Engineer: The target is bacterial V-type ATP synthase subunit D: MILRINPNRMELLKLRKRLALARRGHKLLEDKLEEMMRRFLVLLKDIDKAKIDFTERTRSIVTDLLYCRITSSRRDFEETISKVESHMKLNISTIRIMNVKVPEFEIQELKIDKHYSFFKTSAQLDFVVANAPELIRSLLKLAQLLKTLNILSYEIERTRRRVNALEYILIPSIEETIRYITQKLSEFERGNLVRLMRVKEIVRSH

The starting nanobody, numbered sequentially like the target, is: QVQLQESGGGLVQPGGSLRLSCAASGTLSDFNIGGWYRQAPGKERELVASIDSDGLQAYAESVEGRFTISRDNVKNTLYLQMNSLKPEDTAMYYCRDFDSGSWGQGTQVTVSS

Computed backbone of the complex, before any changes:
């Protein structure tokens, strides 16, 4: 690819400056890409921990619910569950990780109201209701991390494409054009010397 | 996200001219290099013209002097003015926004006598 630029010394100097800037920008983007990849790997570890925590909490609560379902009639279980009321107020904001906007979930209010009779229920149901807030928190933590992973992955690919554009398109085009203009200026200088030599021969003959 | 739609292709006689347009949804900004590629039947896509956000234009040797790329940042549109068309220029023409990696659907250019 050859840039459409007039072959003169002013444009050659501008191209050399532009090449230096492009090389610096390429290095900065490569360094940014490496740091984002490092943070991506840390995020994967955090997601594994959050997934394990969520899975363990889910297993415990489901186990206790199954016990309640087995030890009571379907009607009694469903009636008791229908009397559990919950209220959650969730605030979603953004934070920046390497200038990438990612979500941060903040639970402002989480209440679970028990309106069922203590004498008609098992202790396992009370444990389920008591542990439900932490299950919800663990789910929201996992969701936040997964969304962050998605956004960071997109930004990594975008940065990689920018690095590739500089490396394989812009920098080679500037380098090739510098070589072309340098050759043309050298040819022009040699042509002037030949013309000057011919002028000297003509003057000598007269 | 950037979505691209090419237009302006068609059938033209040798020596004729066409102007291709590529409308982009979104902003073409910051180290955003736009370009036109072409793919003749049985050949790989090749980059024929590119333009960066500062308007610096680059061309393949096969089209230098005949094609002119331009951009309108207000309309988010890339243009390719193709003059002195040759039968060798017959291809499907695609625009690309390099930052997003997006391709358009392509527009057919056919040059035949």
């Amino acid at each position: 690819m050859i840039l459409r630029i007039n072959p003169n010394r002013m444009e050659l100097l501008k191209l050399r400056k532009r090449l230096a800037l492009a090389r610096r920008g390429h290095k900065l983007l490569e360094d940014k890409l490496e740091e984002m990849m490092r943070r991506f790997l840390v995020l994967l570890k955090d997601i594994d921990k959050a997934k394990i925590d969520f899975t363990e909490r889910t297993r415990s609560i489901v186990t206790d619910l199954l016990y309640c379902r087995i030890t009571s009639s379907r009607r009694d279980f469903e009636e008791t569950i229908s009397k559990v009321e919950s209220h959650m107020k969730l605030n979603i904001s953004t934070i920046r990780i390497m200038n990438v906007k990612v979500p941060e979930f903040e639970i402002q209010e989480l209440k679970i109201d028990k309106h069922y009779s203590f004498f008609k229920t098992s202790a396992q149901l009370d444990f389920v209701v008591a542990n439900a807030p932490e299950l919800i928190r663990s789910l929201l933590k996992l969701a936040q991390l997964l969304k962050t992973l998605n956004i960071l992955s997109y930004e990594i690919e975008r940065t990689r494409r920018r690095v590739n554009a500089l490396e394989y398109i812009l920098i080679p085009s500037i380098e090739e054009t510098i070589r072309y203009i340098t050759q043309k200026l050298s040819e022009f200088e040699r042509g002037n010397l030949v013309r000057l030599m011919r002028v000297k021969e003509i003057v000598r003959s007269h | 996200q950037v979505q691209l739609q090419e237009s302006g292709g068609g059938l033209v006689q040798p020596g004729g001219s066409l102007r291709l347009s590529c409308a982009a949804s979104g902003t073409l900004s910051d180290f955003n290099i736009g370009g036109w590629y072409r793919q003749a039947p049985g050949k790989e896509r090749e980059l024929v013209a590119s333009i960066d956000s500062d308007g610096l234009q680059a061309y393949a040797e096969s089209v230098e002097g005949r094609f002119t790329i331009s951009r309108d940042n207000v309309k988010n549109t890339l243009y390719l003015q193709m003059n002195s068309l040759k039968p060798e220029d017959t291809a499907m023409y695609y625009c690309r926004d390099f930052d997003s990696g997006s391709w358009g659907q392509g527009t057919q250019v056919t040059v035949s006598s």

Analyst: Every structure and binding effect here is an estimate from structure prediction, and none is measured.

Engineer: What does Asp30Asn, in the binder's CDR1, do?

Analyst: Predicted binding is unchanged. Neither version settles into a reliable position on the target, so there are no contacts to interpret. The starting design remains the template, the running best on which each trial builds.

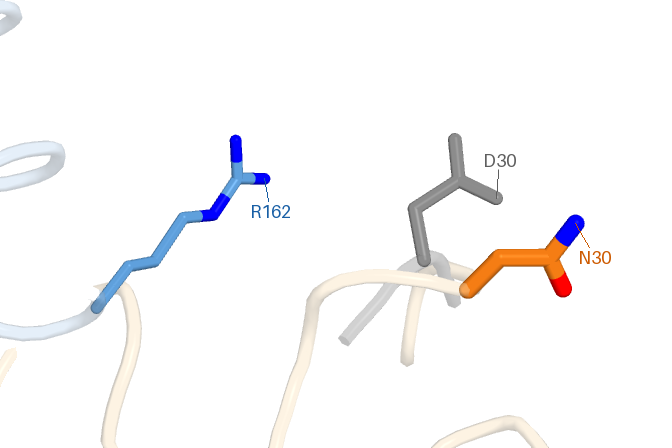
Asp30Asn near target Arg162, with the old side chain gray, the new one orange and target residues blue. Only one of the repeated predictions is pictured each time, with dashes for its possible hydrogen bonds; the description keeps to bonds found in a majority of the models.

Engineer: What about Ile33Phe in CDR1 with Ser100Ile in CDR3?

Analyst: The predicted effect is strongly positive, and this becomes the template. The nanobody now has a defined pose, with Phe33 against the target's helical residues Ala165, Ile169 and Leu170, while Ile100 only grazes target Arg161. An aromatic ring plausibly suits that hydrophobic patch, although the swaps' contributions cannot be separated.

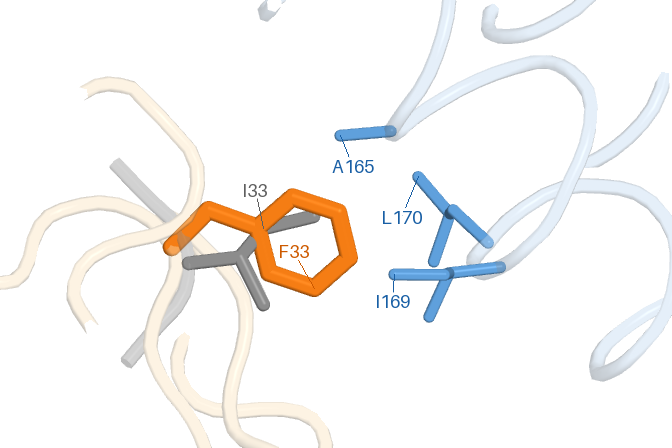
Ile33Phe with target Ala165, Ile169 and Leu170.

Engineer: And Asp99Glu with Gly101Met, both in CDR3?

Analyst: Predicted binding is sharply reduced, and the pose becomes uncertain. In the template, Asp99 forms a salt bridge with target Arg162, and Gly101 brushes Arg161. A longer acid might misplace the charge, or methionine might crowd a loop that needs glycine's flexibility.

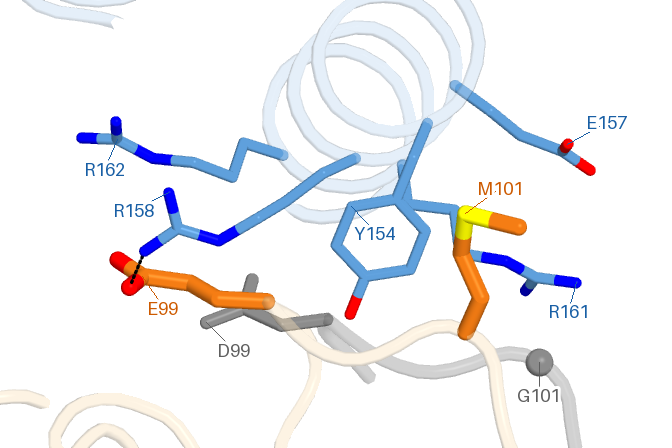
Asp99Glu and Gly101Met with target Arg158, Arg161 and Arg162.

Engineer: How does Phe98Trp fare in that same loop?

Analyst: It is predicted to bind more weakly. Phe98 lies against target Ala165 and Ile169, whereas tryptophan keeps only Ile169, and the binder's Phe33 loses target Leu170. Asp99 gains a salt bridge to target Arg158, but that apparently does not make up for a larger ring disturbing the hydrophobic packing.

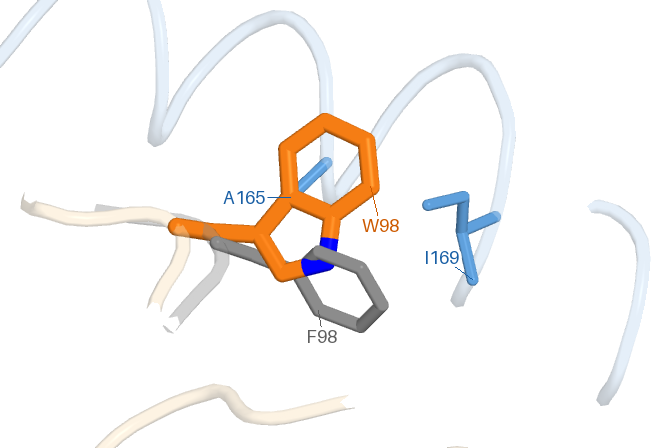
Phe98Trp with target Ala165 and Ile169.

Engineer: What happens in CDR2 with Asp54Gln and Tyr59Gln?

Analyst: The predicted effect is negative. Neutral Gln54 touches target Arg18 without the salt bridge aspartate made. Gln59 keeps the backbone hydrogen bond to target Ile2 but loses tyrosine's packing against Arg4, and the binder's Glu64 loses its salt bridge to that arginine. Either swap could be responsible.

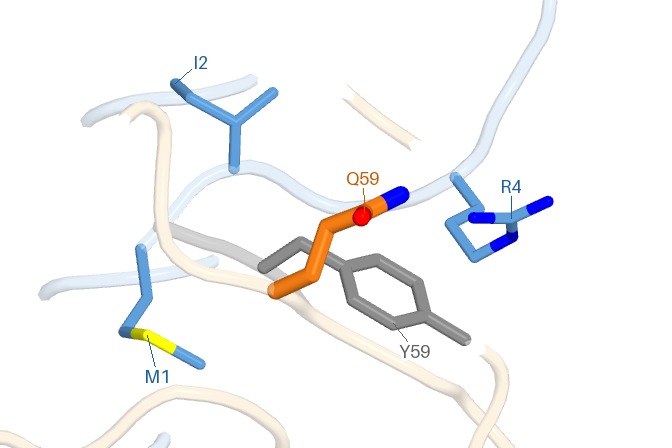
Tyr59Gln with target Met1, Ile2 and Arg4.

Engineer: Suppose the swaps are Phe33Arg and Asp54Arg.

Analyst: That design is predicted to bind far more weakly, with no dependable pose. One arginine replaces the ring on target Ala165, Ile169 and Leu170, and the other replaces the acid paired with Arg18. Charge on a hydrophobic patch and repulsion between arginines are both plausible costs.

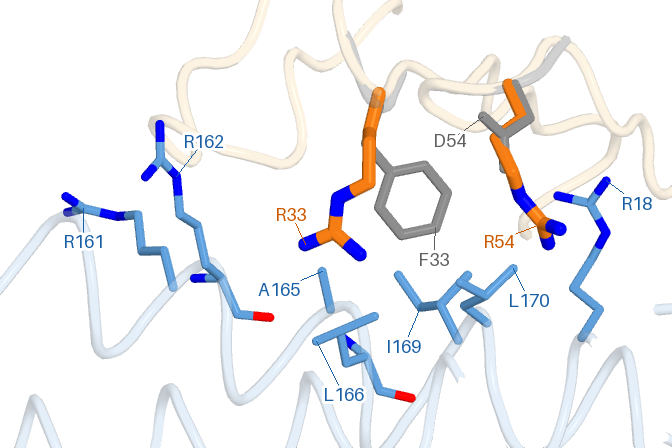
Phe33Arg and Asp54Arg laid onto the earlier design's pose, with target Arg18, Ala165, Ile169 and Leu170.

Engineer: What does Phe98Val do?

Analyst: Predicted binding is improved, making this the template. Valine gives up the ring's contacts with target Ala165 and Ile169, instead resting against Arg161 and Arg162 and making a backbone hydrogen bond to Arg161. In the binder's CDR2, Leu56 gains target Ile5 and Tyr59 hydrogen-bonds to Arg4, though Ala58 loses Leu3. A compact hydrophobic side chain may let CDR3 seat better, even though binder Arg96 now sits near the like-charged Arg161.

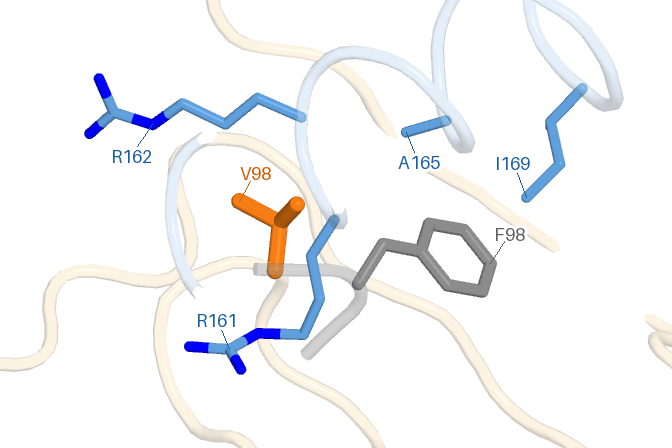
Phe98Val with target Arg161, Arg162, Ala165 and Ile169.

Engineer: And Phe33Tyr, back in CDR1?

Analyst: Here the predicted effect is negative. Tyrosine still meets target Ala165 and Ile169 but loses Leu170. The only addition is a hydroxyl, which suggests that this patch prefers a wholly nonpolar ring.

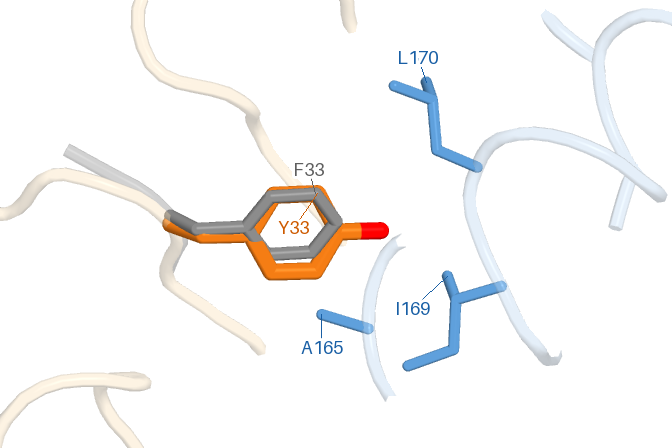
Phe33Tyr with target Ala165, Ile169 and Leu170.

Engineer: How about Asp54Glu together with Val98Trp?

Analyst: Predicted binding is greatly reduced. Glu54 rests against target Arg18, which Asp54 only skims in this template. Trp98 keeps the backbone hydrogen bond to Arg161 but trades valine's packing on Arg161 and Arg162 for Ala165 and Ile169. The earlier tryptophan result makes bulk at 98 the likelier cause.

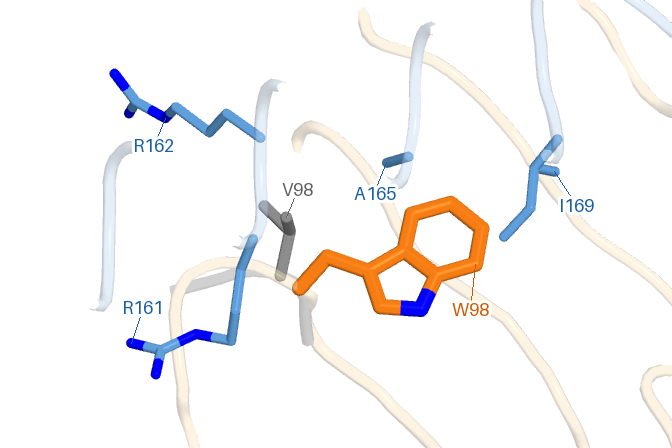
Val98Trp with target Arg161, Arg162, Ala165 and Ile169.

Engineer: What if Val98Trp comes with Asp52Tyr in CDR2 and Gly101Glu?

Analyst: The predicted effect is strongly negative. Trp98 again moves onto target Ala165 and Ile169. Tyr52 covers Ile169 and Leu170, where aspartate only grazed Leu170, and the binder's Phe33 loses both. Glu101, like glycine, hardly reaches Arg161. The new rings may be competing with Phe33 for the same surface.

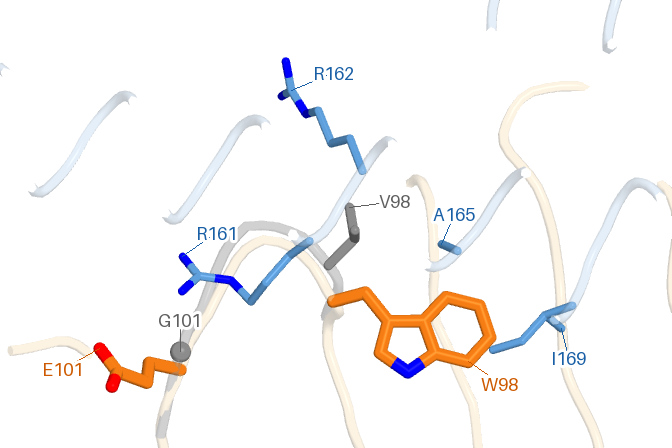
Val98Trp and Gly101Glu with target Arg161, Arg162, Ala165 and Ile169.

Engineer: What comes of Asp99Asn and Ile100Arg?

Analyst: The nanobody is predicted to bind much more weakly, and its placement is no longer reliable. In the template, Asp99 forms salt bridges with target Arg158 and Arg162, while Ile100 lightly touches Arg161. Together the swaps remove a negative charge and add a positive one beside these arginines, probably a poor electrostatic match.

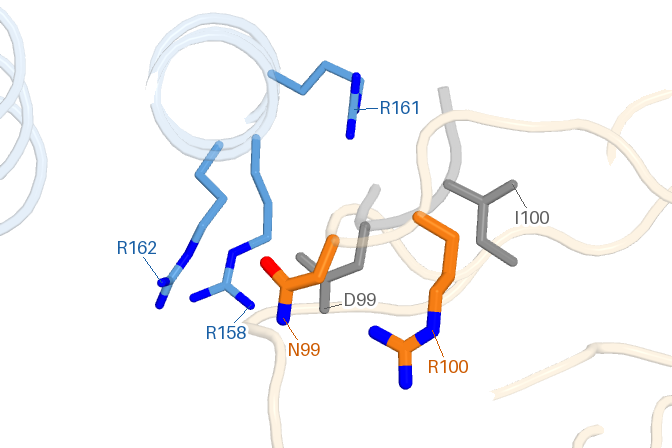
Asp99Asn and Ile100Arg with target Arg158, Arg161 and Arg162.

Engineer: And Tyr59His with Asp99Glu?

Analyst: Predicted binding is reduced. Yet His59 retains tyrosine's contacts with target Ile2 and Arg4, and Glu99 retains the salt bridges to Arg158 and Arg162 and the backbone hydrogen bond to Arg161. Binder Arg96 even moves away from Arg161. The contacts do not explain this result.

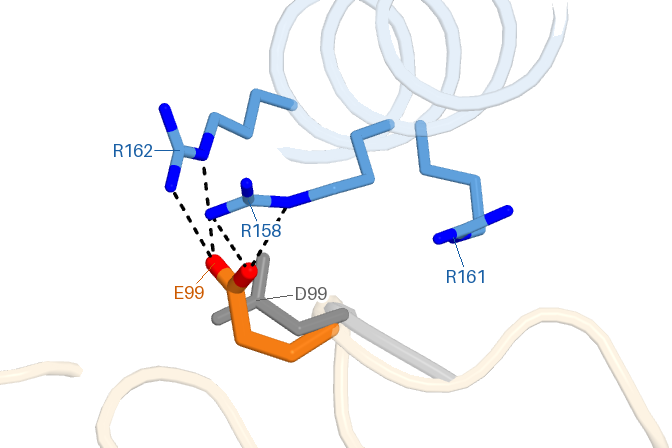
Asp99Glu with target Arg158, Arg161 and Arg162.

Engineer: What does Ala58Phe do in CDR2?

Analyst: It is predicted to bind more weakly. Alanine touches only target Met1, while phenylalanine also reaches Leu3, Leu170, Ser173 and Ile174. However, the binder's Leu56 loses target Ile5, and Tyr59 loses its hydrogen bond to Arg4. The ring may gain its contacts by pushing its neighbors out of place.

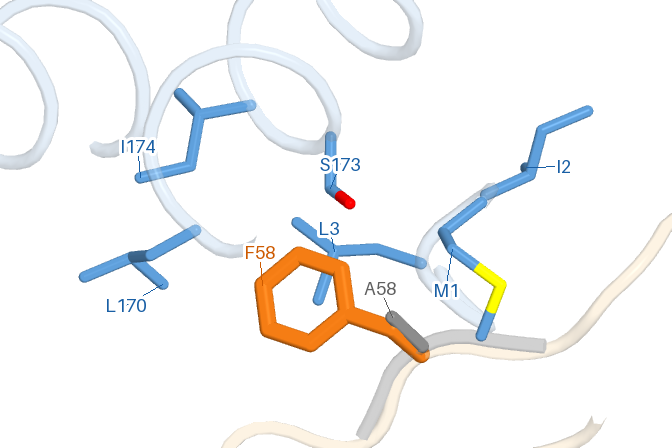
Ala58Phe with target Met1, Leu3, Leu170, Ser173 and Ile174.

Engineer: How do Asp54Glu and Val98Gln fare?

Analyst: The predicted effect is large and negative, leaving no trustworthy pose. The first swap lengthens an acid that skims target Arg18. The second puts a longer, polar side chain where valine fits against Arg161 and Arg162, possibly spoiling that fit.

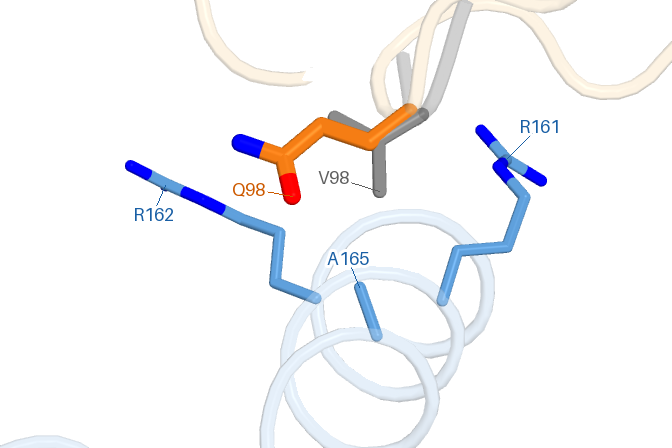
Val98Gln with target Arg161, Arg162 and Ala165.

Engineer: And Asp54Glu by itself?

Analyst: Predicted binding is essentially unchanged, so the template stays. Glutamate skims target Arg18 much as aspartate does, although binder Leu56 loses target Leu3 and Ile5. This points to Trp98 and Gln98 as the main liabilities in the earlier pairings with Glu54.

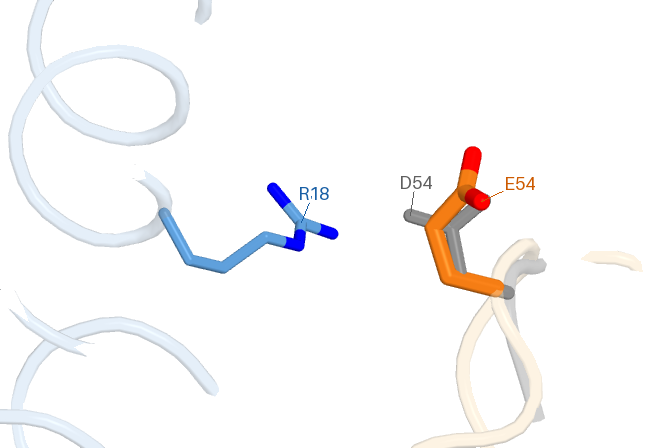
Asp54Glu with target Arg18.

Engineer: What about Leu56Ile and Gln57Lys in CDR2, plus Gly101Asp?

Analyst: Predicted binding is severely reduced, and the pose is unresolved. In the template, Leu56 nestles against target Leu3, Ile5 and Arg18, Gln57 pairs backbone to backbone with Arg4, and Gly101 brushes Arg161. Altered branching at 56, positive charge near Arg4 or lost flexibility at 101 could each contribute.

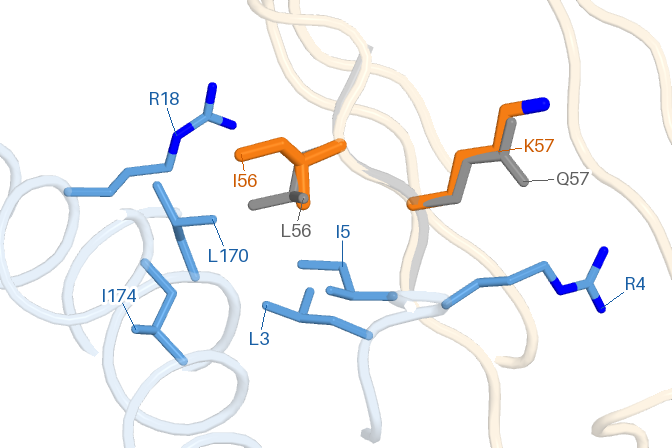
Leu56Ile and Gln57Lys laid onto the earlier design's pose, with target Leu3, Arg4, Ile5 and Arg18.

Engineer: What happens with Gly34Met in CDR1, and Ser50Phe and Asp54Glu in CDR2?

Analyst: The predicted effect is positive, and this becomes the template. Where Ser50 only grazed target Met1 and Ile169, Phe50 sits against both, plus Leu170 and Ser173. Glu54 leans on Arg18, binder Phe31 gains target Arg162 and Leu166, and Ala58 regains Leu3. Phe50 plausibly fills a hydrophobic gap, but it cannot take sole credit. Met34, like the glycine before it, makes no steady target contact, yet it could act through the nanobody's shape.

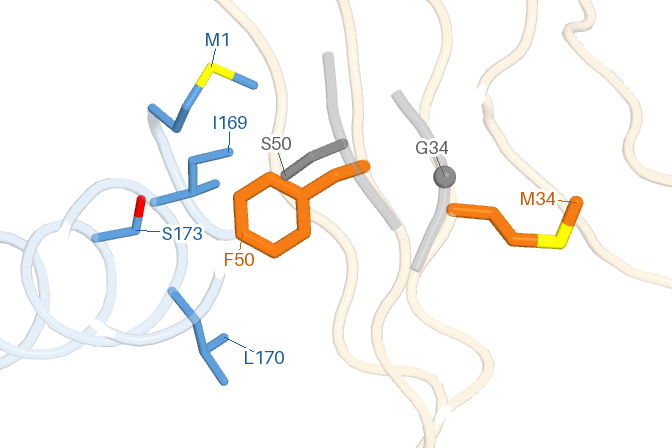
Ser50Phe and Gly34Met with target Met1, Ile169, Leu170 and Ser173.

Engineer: Which design is best overall?

Analyst: The current template, carrying Ile33Phe, Gly34Met, Ser50Phe, Asp54Glu, Phe98Val and Ser100Ile. It is predicted to bind far more tightly than the start, with moderate confidence in its interface.

Its sequence is: QVQLQESGGGLVQPGGSLRLSCAASGTLSDFNFMGWYRQAPGKERELVAFIDSEGLQAYAESVEGRFTISRDNVKNTLYLQMNSLKPEDTAMYYCRDVDIGSWGQGTQVTVSS

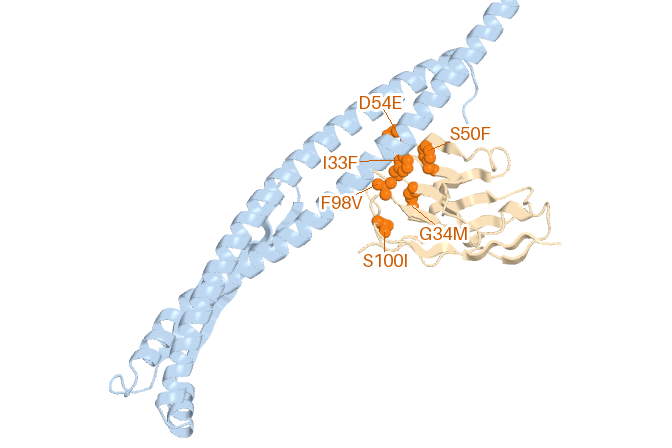
The final complex, with the target pale blue, the binder pale orange and side chains that differ from the start as orange spheres.

Engineer: So what does this target want from a binder?

Analyst: The predictions favor nonpolar rings at binder positions 33 and 50, covering the target's patch of Ala165, Ile169, Leu170 and Met1, with Phe31 alongside on Leu166. Against target Arg158, Arg161 and Arg162, they favor compact, hydrophobic Val98 followed by acidic Asp99.

Along the target's N-terminal loop, the favored designs pair the backbones of Gln57 and Tyr59 with Arg4 and Ile2, keep Leu56 and a small Ala58, and place framework Glu64 against Arg4. Acids suit the surroundings of target Arg18: Asp52 forms a salt bridge with it in the best design, and position 54 accepts aspartate or glutamate.

The predictions argue against a hydroxyl on the ring at 33, phenylalanine at 58, and bulky or polar side chains at 98. On weaker evidence from combined swaps, they also discourage replacing Gly101 or adding positive charge near the target's arginines. Extra contacts seem to help most when the existing ones stay in place.